Substitutions in a minibinder directed at a bacterial thioredoxin-like fold protein

The target was a bacterial thioredoxin-like fold domain-containing protein.

Target sequence, possibly a single domain: MKNIKILGTGCRNCQTTLSLVEEVARAQGVEIELEKVDQIQDIMQYRIMATPGVVIDGEVVHSGGVPDRKTVEGWFAAAQ

Starting minibinder sequence: GELIIFLITFENKKGTVTLAIVLERDDDTDEWRPQLYVYRERPDDNEIEIYYNIEADDLTLDSLRAALREFERLARQ

The two are predicted to dock like this:
């Protein structure tokens, strides 16, 4: 099971990123625990330069723009 | 809207002190609106203490100067 946080203040790109992560996790059979981090003071603590941000098991793996599907697939495939 | 975040951080005996410039995109106009934060982050529990928070409509040369003075004061502790 992977813990995943989506960093963003509810922008369209942030919602698209969340949906993509859920879809890829489901398609690959990966169990995830998903959380939105939407307060600016909380987002700042991750020290990212842009939203949407993606944090997996405490590690920032993405910052800025919607990641493409292959990038997201790579996040889960590394557990192989 | 989307955020772009710039952080300038110094360490001292009381933890870290950060000046943050946050640009937030207005999705209706495609304009980026600045916000400015000055805060301390404690090393023990990572709790943020916000000392200055200036939204775009309140950002002036005077308020920017005041925020930078507070940032300097905290960094020199």
């Amino acid at each position: 099971m992977k813990n995943i946080k989506i960093l963003g203040t509810g922008c369209r790109n942030c919602q698209t990123t969340l949906s993509l992560v859920e879809e890829v996790a489901r398609a690959q059979g990966v169990e995830i625990e998903l959380e939105k981090v939407d307060q600016i003071q909380d987002i700042m603590q991750y020290r990212i330069m842009a939203t949407p941000g993606v944090v997996i098991d405490g590690e920032v793996v993405h910052s800025g723009g919607v990641p493409d599907r292959k990038t997201v697939e790579g996040w889960f495939a590394a557990a192989q | 809207g989307e955020l772009i975040i710039f952080l300038i951080t110094f360490e001292n005996k009381k933890g870290t002190v950060t000046l943050a410039i946050v640009l937030e995109r207005d999705d209706d106009t495609d304009e980026w609106r600045p916000q400015l934060y000055v805060y301390r982050e404690r090393p023990d529990d990572n709790e943020i203490e916000i000392y200055y928070n200036i939204e775009a409509d309140d950002l002036t040369l005077d308020s920017l100067r005041a925020a930078l003075r507070e940032f300097e004061r905290l960094a020199r502790q």

All structures were computed, and each outcome is a prediction from scoring a modelled interface, not a measurement.

The first variant, p.Thr9Ser, altered a residue in the binder's first strand that hydrogen-bonded to target Arg47. It was predicted to be advantageous and became the baseline, the design on which later variants were built and judged until it was replaced. Serine kept the same hydrogen bond, so the contacts did not explain the gain.

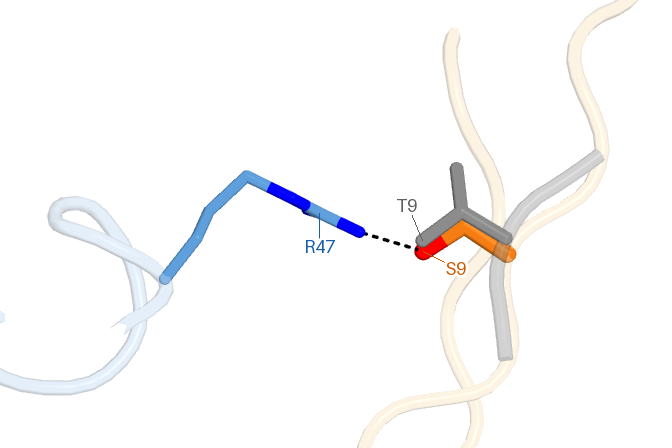
Binder p.Thr9Ser beside target Arg47, with the old side chain in gray, the new one in orange and target residues in blue. Only one of the repeated predictions is pictured each time, with dashes for its possible hydrogen bonds; the text follows the consensus of the predictions, so the two can differ.

Next, p.Glu2Tyr was combined with p.Leu3Ile. Binder Glu2 had rested against target Cys11, while binder Leu3 contacted target Thr9, Ile40 and Thr51 and hydrogen-bonded through its backbone to the last. The result was a large predicted loss, and the baseline stood. The variant could not be placed reliably on the target. A bulky ring or a β-branched side chain may have disturbed the backbone pairing, but their effects could not be separated.

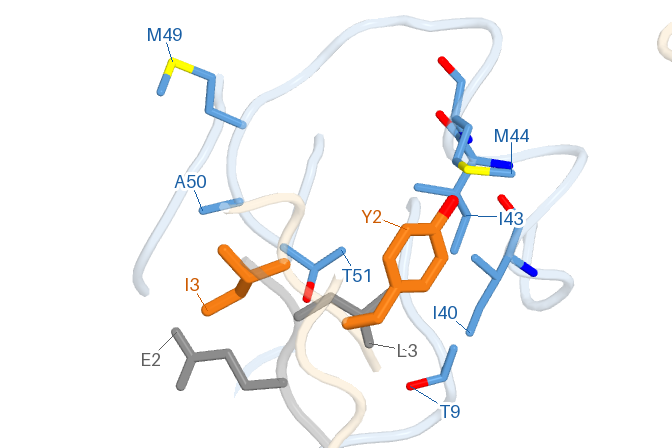
Binder p.Glu2Tyr and p.Leu3Ile, overlaid on the earlier pose, near target Thr9, Ile40, Thr51 and their neighbours.

In the third strand, p.Tyr37Phe removed the hydroxyl from a ring lying against target Ile40 and Met44. The substitution was predicted to be tolerated but was not adopted. Phenylalanine kept both contacts, suggesting that these nonpolar helix residues needed only the ring.

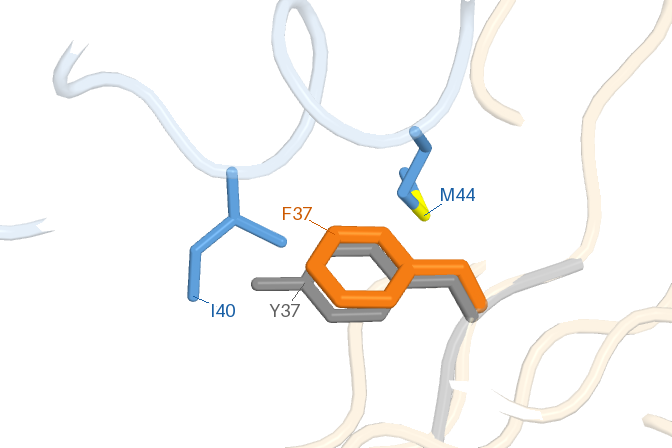
Binder p.Tyr37Phe with target Ile40 and Met44.

The substitution p.Glu47Asp shortened a binder loop residue that had no persistent contact with the target. The score was essentially unchanged, and glutamate was retained. Aspartate likewise stayed clear of the target and preserved the charge.

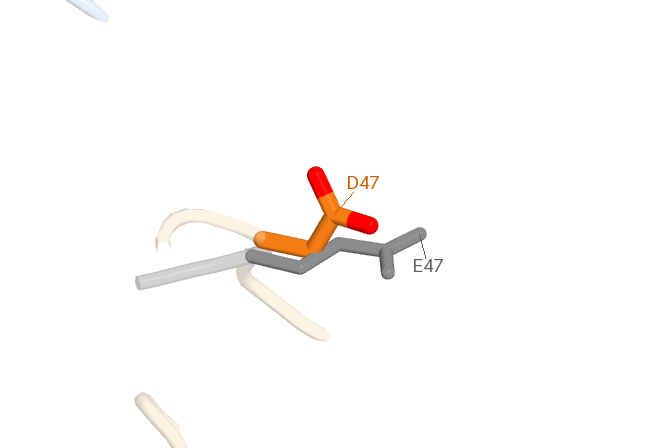
Binder p.Glu47Asp, with no target residue near enough to show.

With p.Glu2Leu, the acidic side chain against target Cys11 became hydrophobic. This variant was inferior by the score and was discarded. Leucine only grazed target Cys11 and Thr51. Glutamate's reach and polar tip probably suited this site better, as it had also hydrogen-bonded to target Asn13 in the starting model.

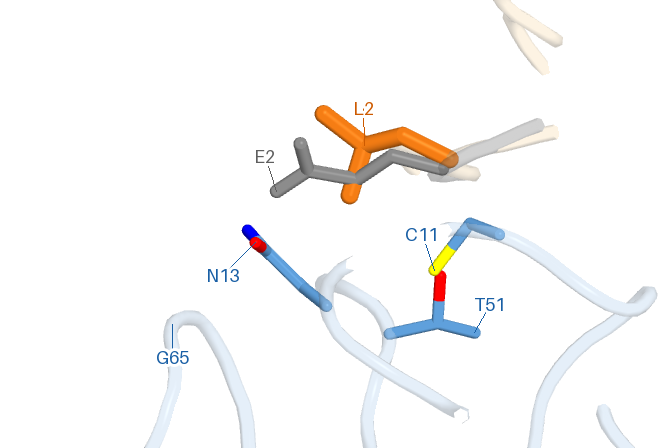
Binder p.Glu2Leu with target Cys11, Asn13, Thr51 and Gly65.

The loop substitution p.Asn46Ser replaced a residue in marginal contact with target Gln45. It was predicted to be neutral and was not kept. Serine made an equally faint contact, consistent with a peripheral position.

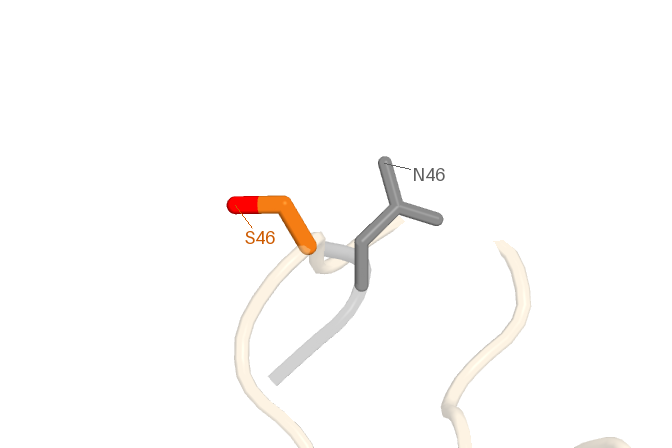
Binder p.Asn46Ser, with no target residue within drawing range.

The following variant paired p.Ile4His with p.Ser9Asp. Binder Ile4 had brushed target Met49 and Ala50, and binder Ser9 had hydrogen-bonded to target Arg47. Neither a gain nor a loss was predicted, so the baseline remained. The histidine settled against target Ala50, the aspartate formed a salt bridge with target Arg47, and binder Ile48 gained contact with target Gln41. The cost of stripping water from the new polar groups may have offset these interactions.

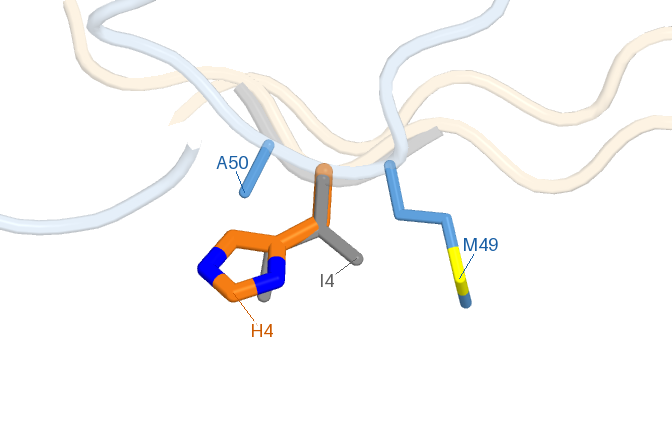
Binder p.Ile4His with target Met49 and Ala50.

In the first strand, p.Leu7Tyr replaced a leucine that leaned on target Arg47. A predicted gain followed, and tyrosine joined Ser9 in the baseline. The new side chain contacted target Met44, Arg47 and Ile48 and hydrogen-bonded to the backbone of target Ile48, although binder Ile5 lost its packing against target Met49. Tyrosine probably helped by covering more surface while anchoring its polar tip.

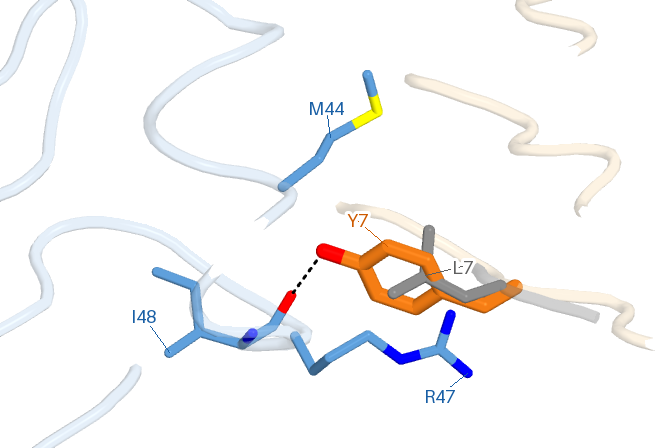
Binder p.Leu7Tyr with target Met44, Arg47 and Ile48.

The substitutions p.Phe6Tyr and p.Gln35Met changed residues that lightly touched target Met49 and Ile40, respectively. Together they were predicted to be damaging and were dropped. Binder Tyr6 had no stable contact, while binder Met35 packed against target Ile40 and binder Leu3 ceased to. Binder Ile5 and Tyr7 gained packing against target Met49, but Tyr7 lost both its contact with target Met44 and its hydrogen bond to target Ile48. The pair seemed to have traded useful interactions for poorer ones.

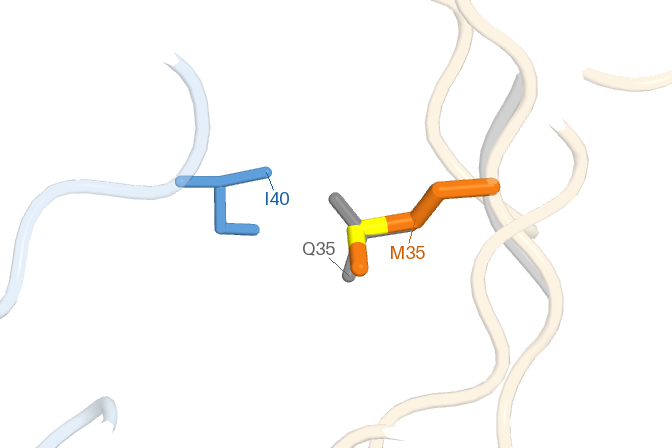
Binder p.Gln35Met with target Ile40.

A charge reversal, p.Glu2Lys, was made where the baseline glutamate contacted target Cys11 and hydrogen-bonded to target Asn13. It was far inferior by the score and was rejected. The binder took a different pose, with the lysine against target Gln41. Lysine cannot accept a hydrogen bond as glutamate does, which may have disfavored the original placement.

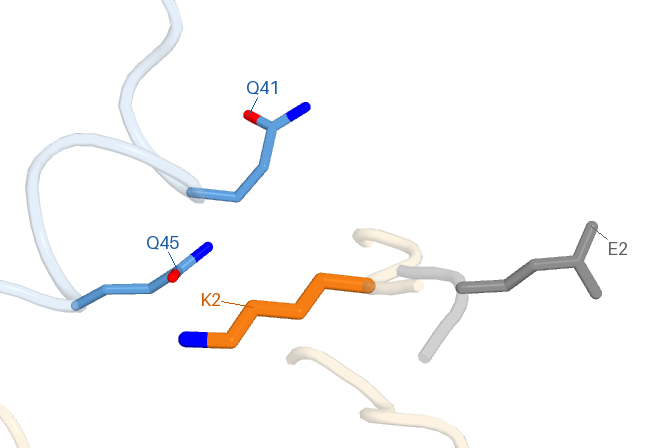
Binder p.Glu2Lys with target Gln41 and Gln45, the previous binder overlaid on the new pose.

The substitution p.Tyr37Phe recurred, now alongside binder Tyr7, at the ring contacting target Ile40 and Met44. It scored about level with the baseline and was not carried forward. Both contacts persisted, again implying that the hydroxyl was dispensable.

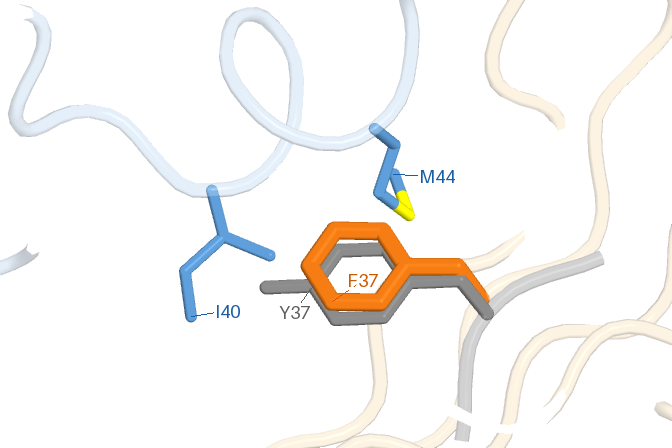
Binder p.Tyr37Phe beside target Ile40 and Met44.

Also repeated was p.Asn46Ser, at an asparagine that by now had no consistent target contact. It was predicted to be tolerated, and the baseline was unchanged. Serine found no partner either, which probably accounted for the lack of effect.

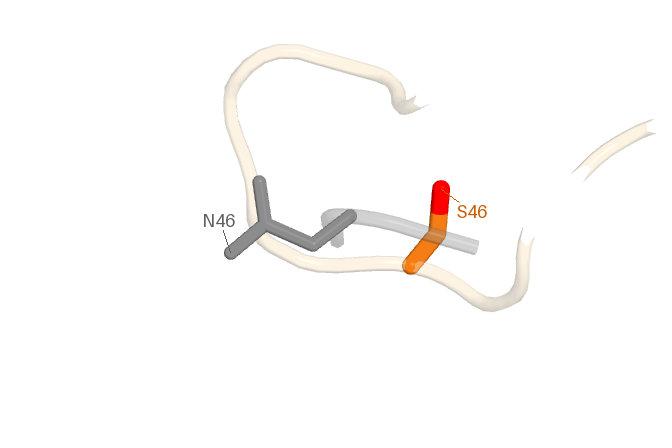
Binder p.Asn46Ser, with no target residue close enough to appear.

With p.Tyr37Asp, a short acidic side chain replaced the ring against target Ile40 and Met44. The predicted loss was large, and tyrosine stayed. No dependable bound arrangement emerged. Removing the ring and placing a charge beside two hydrophobic residues was the likely cause.

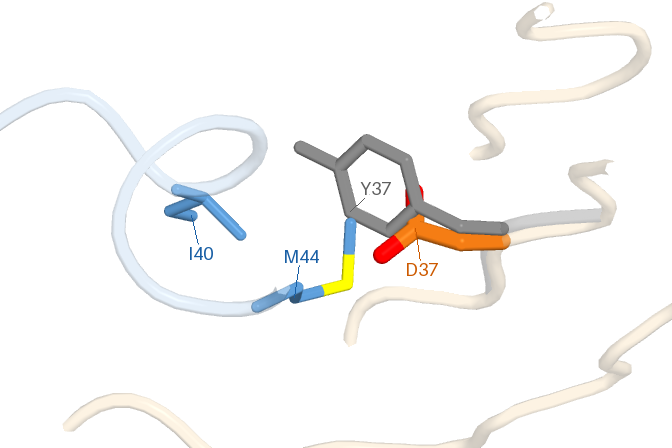
Binder p.Tyr37Asp, superimposed on the earlier pose, with target Ile40 and Met44.

Another variant combined p.Ile5Val and p.Tyr37Ala. Binder Ile5 had paired backbone to backbone with target Met49, and binder Tyr37 had covered target Ile40 and Met44. The combination was predicted to be severely damaging and was set aside. Valine preserved the backbone hydrogen bond, whereas alanine reached only target Met44. Loss of the ring was a plausible explanation, though a contribution from valine could not be excluded.

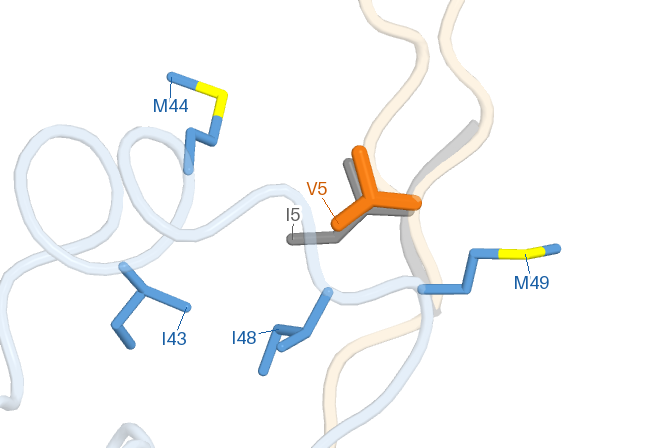
Binder p.Ile5Val with target Ile43, Met44, Ile48 and Met49.

In the second strand, p.Ala20Asn enlarged a residue that just reached target Met44. This produced a large predicted loss, and alanine was kept. Asparagine touched the same methionine just as lightly, so the contacts offered no explanation. A larger, polar group may have fitted poorly beside the hydrophobic patch.

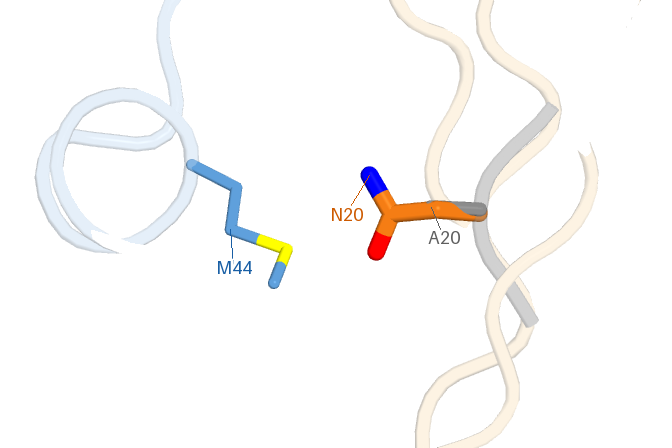
Binder p.Ala20Asn with target Met44.

The substitutions p.Ile4Val and p.Tyr7Trp were then made together. Binder Ile4 had skimmed target Met49 and Ala50, while binder Tyr7 contacted target Met44, Arg47 and Ile48 and hydrogen-bonded to the backbone of the last. By the score the variant was greatly inferior, and neither change was retained. Valine behaved much like isoleucine, but tryptophan kept only the contact with target Arg47. This pointed to the larger ring and missing hydroxyl, although tryptophan was not tested alone.

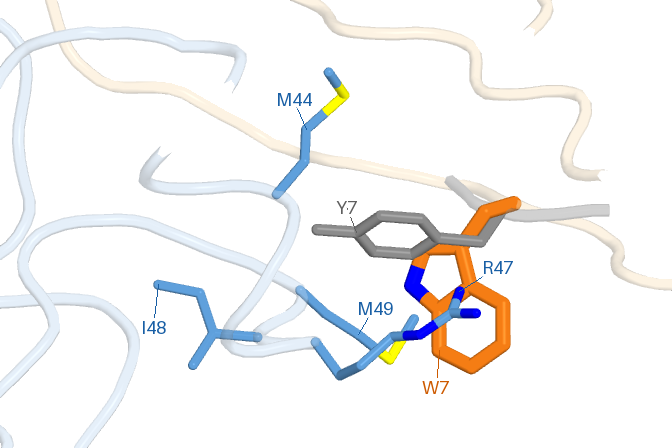
Binder p.Tyr7Trp with target Met44, Arg47, Ile48 and Met49.

Next came p.Ile4Arg with p.Glu41Gln. Both original residues made only glancing contacts, the isoleucine with target Met49 and Ala50 and the glutamate with target Arg47. The pair was predicted to be advantageous and entered the baseline. Arginine kept the faint contacts, glutamine made no lasting one, and binder Ile48 gained packing against target Met44. The substituted residues' own contacts did not explain the gain, which may have reflected a loop adjustment or the binder's reduced negative charge.

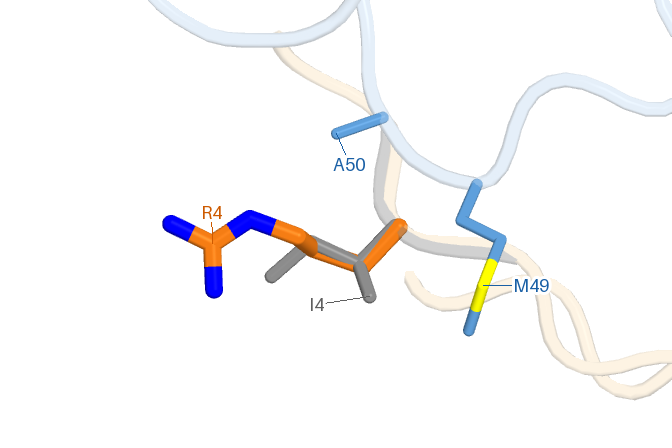
Binder p.Ile4Arg with target Met49 and Ala50.

The pairing of p.Glu2Leu with p.Val22Ala altered residues that lay against target Cys11 and Ile40, respectively. A large loss was predicted, and the baseline held. The binder adopted another pose, in which neither new residue steadily engaged the target. Leucine had already been unfavorable alone, and trimming the valine probably removed further hydrophobic support.

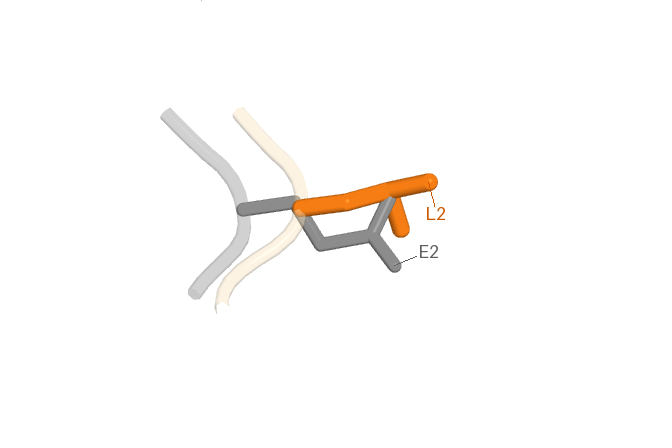
Binder p.Glu2Leu, with the previous binder overlaid on the new pose and no target residue near enough to show.

The best design carried p.Ile4Arg, p.Leu7Tyr, p.Thr9Ser and p.Glu41Gln. It was far superior to the starting design by the score, and its interface was modelled with confidence.

Final minibinder sequence: GELRIFYISFENKKGTVTLAIVLERDDDTDEWRPQLYVYRQRPDDNEIEIYYNIEADDLTLDSLRAALREFERLARQ

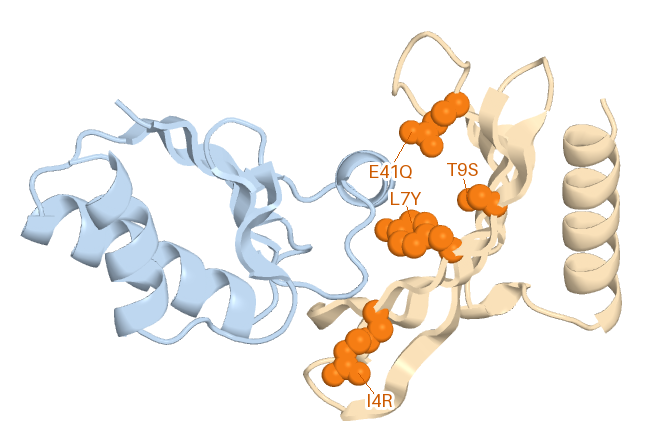
The final complex, with the target in pale blue, the binder in pale orange and side chains that differ from the start as orange spheres.

Overall, the predictions favored a binder strand paired with the target backbone, through binder Leu3 with target Thr51 and binder Ile5 with target Met49. Along that strand they favored glutamate at position 2 beside target Cys11, tyrosine at position 7 to combine packing with a hydrogen bond to target Ile48, and a small polar serine at position 9 facing target Arg47. The hydrophobic patch of target Ile40 and Met44 was covered by binder Val22, Tyr37, Tyr39 and Ile48, with phenylalanine serving about equally well at position 37. Binder Arg4 and Gln41 were supported only as a pair, and conservative changes at loop positions 46 and 47 made little difference.

The predictions argued against leucine or lysine at binder position 2, asparagine at position 20 and aspartate at position 37. On the less direct evidence of paired substitutions, they also disfavored tryptophan at position 7, alanine at position 22 or 37, and the combinations of Tyr2 with Ile3 and Tyr6 with Met35.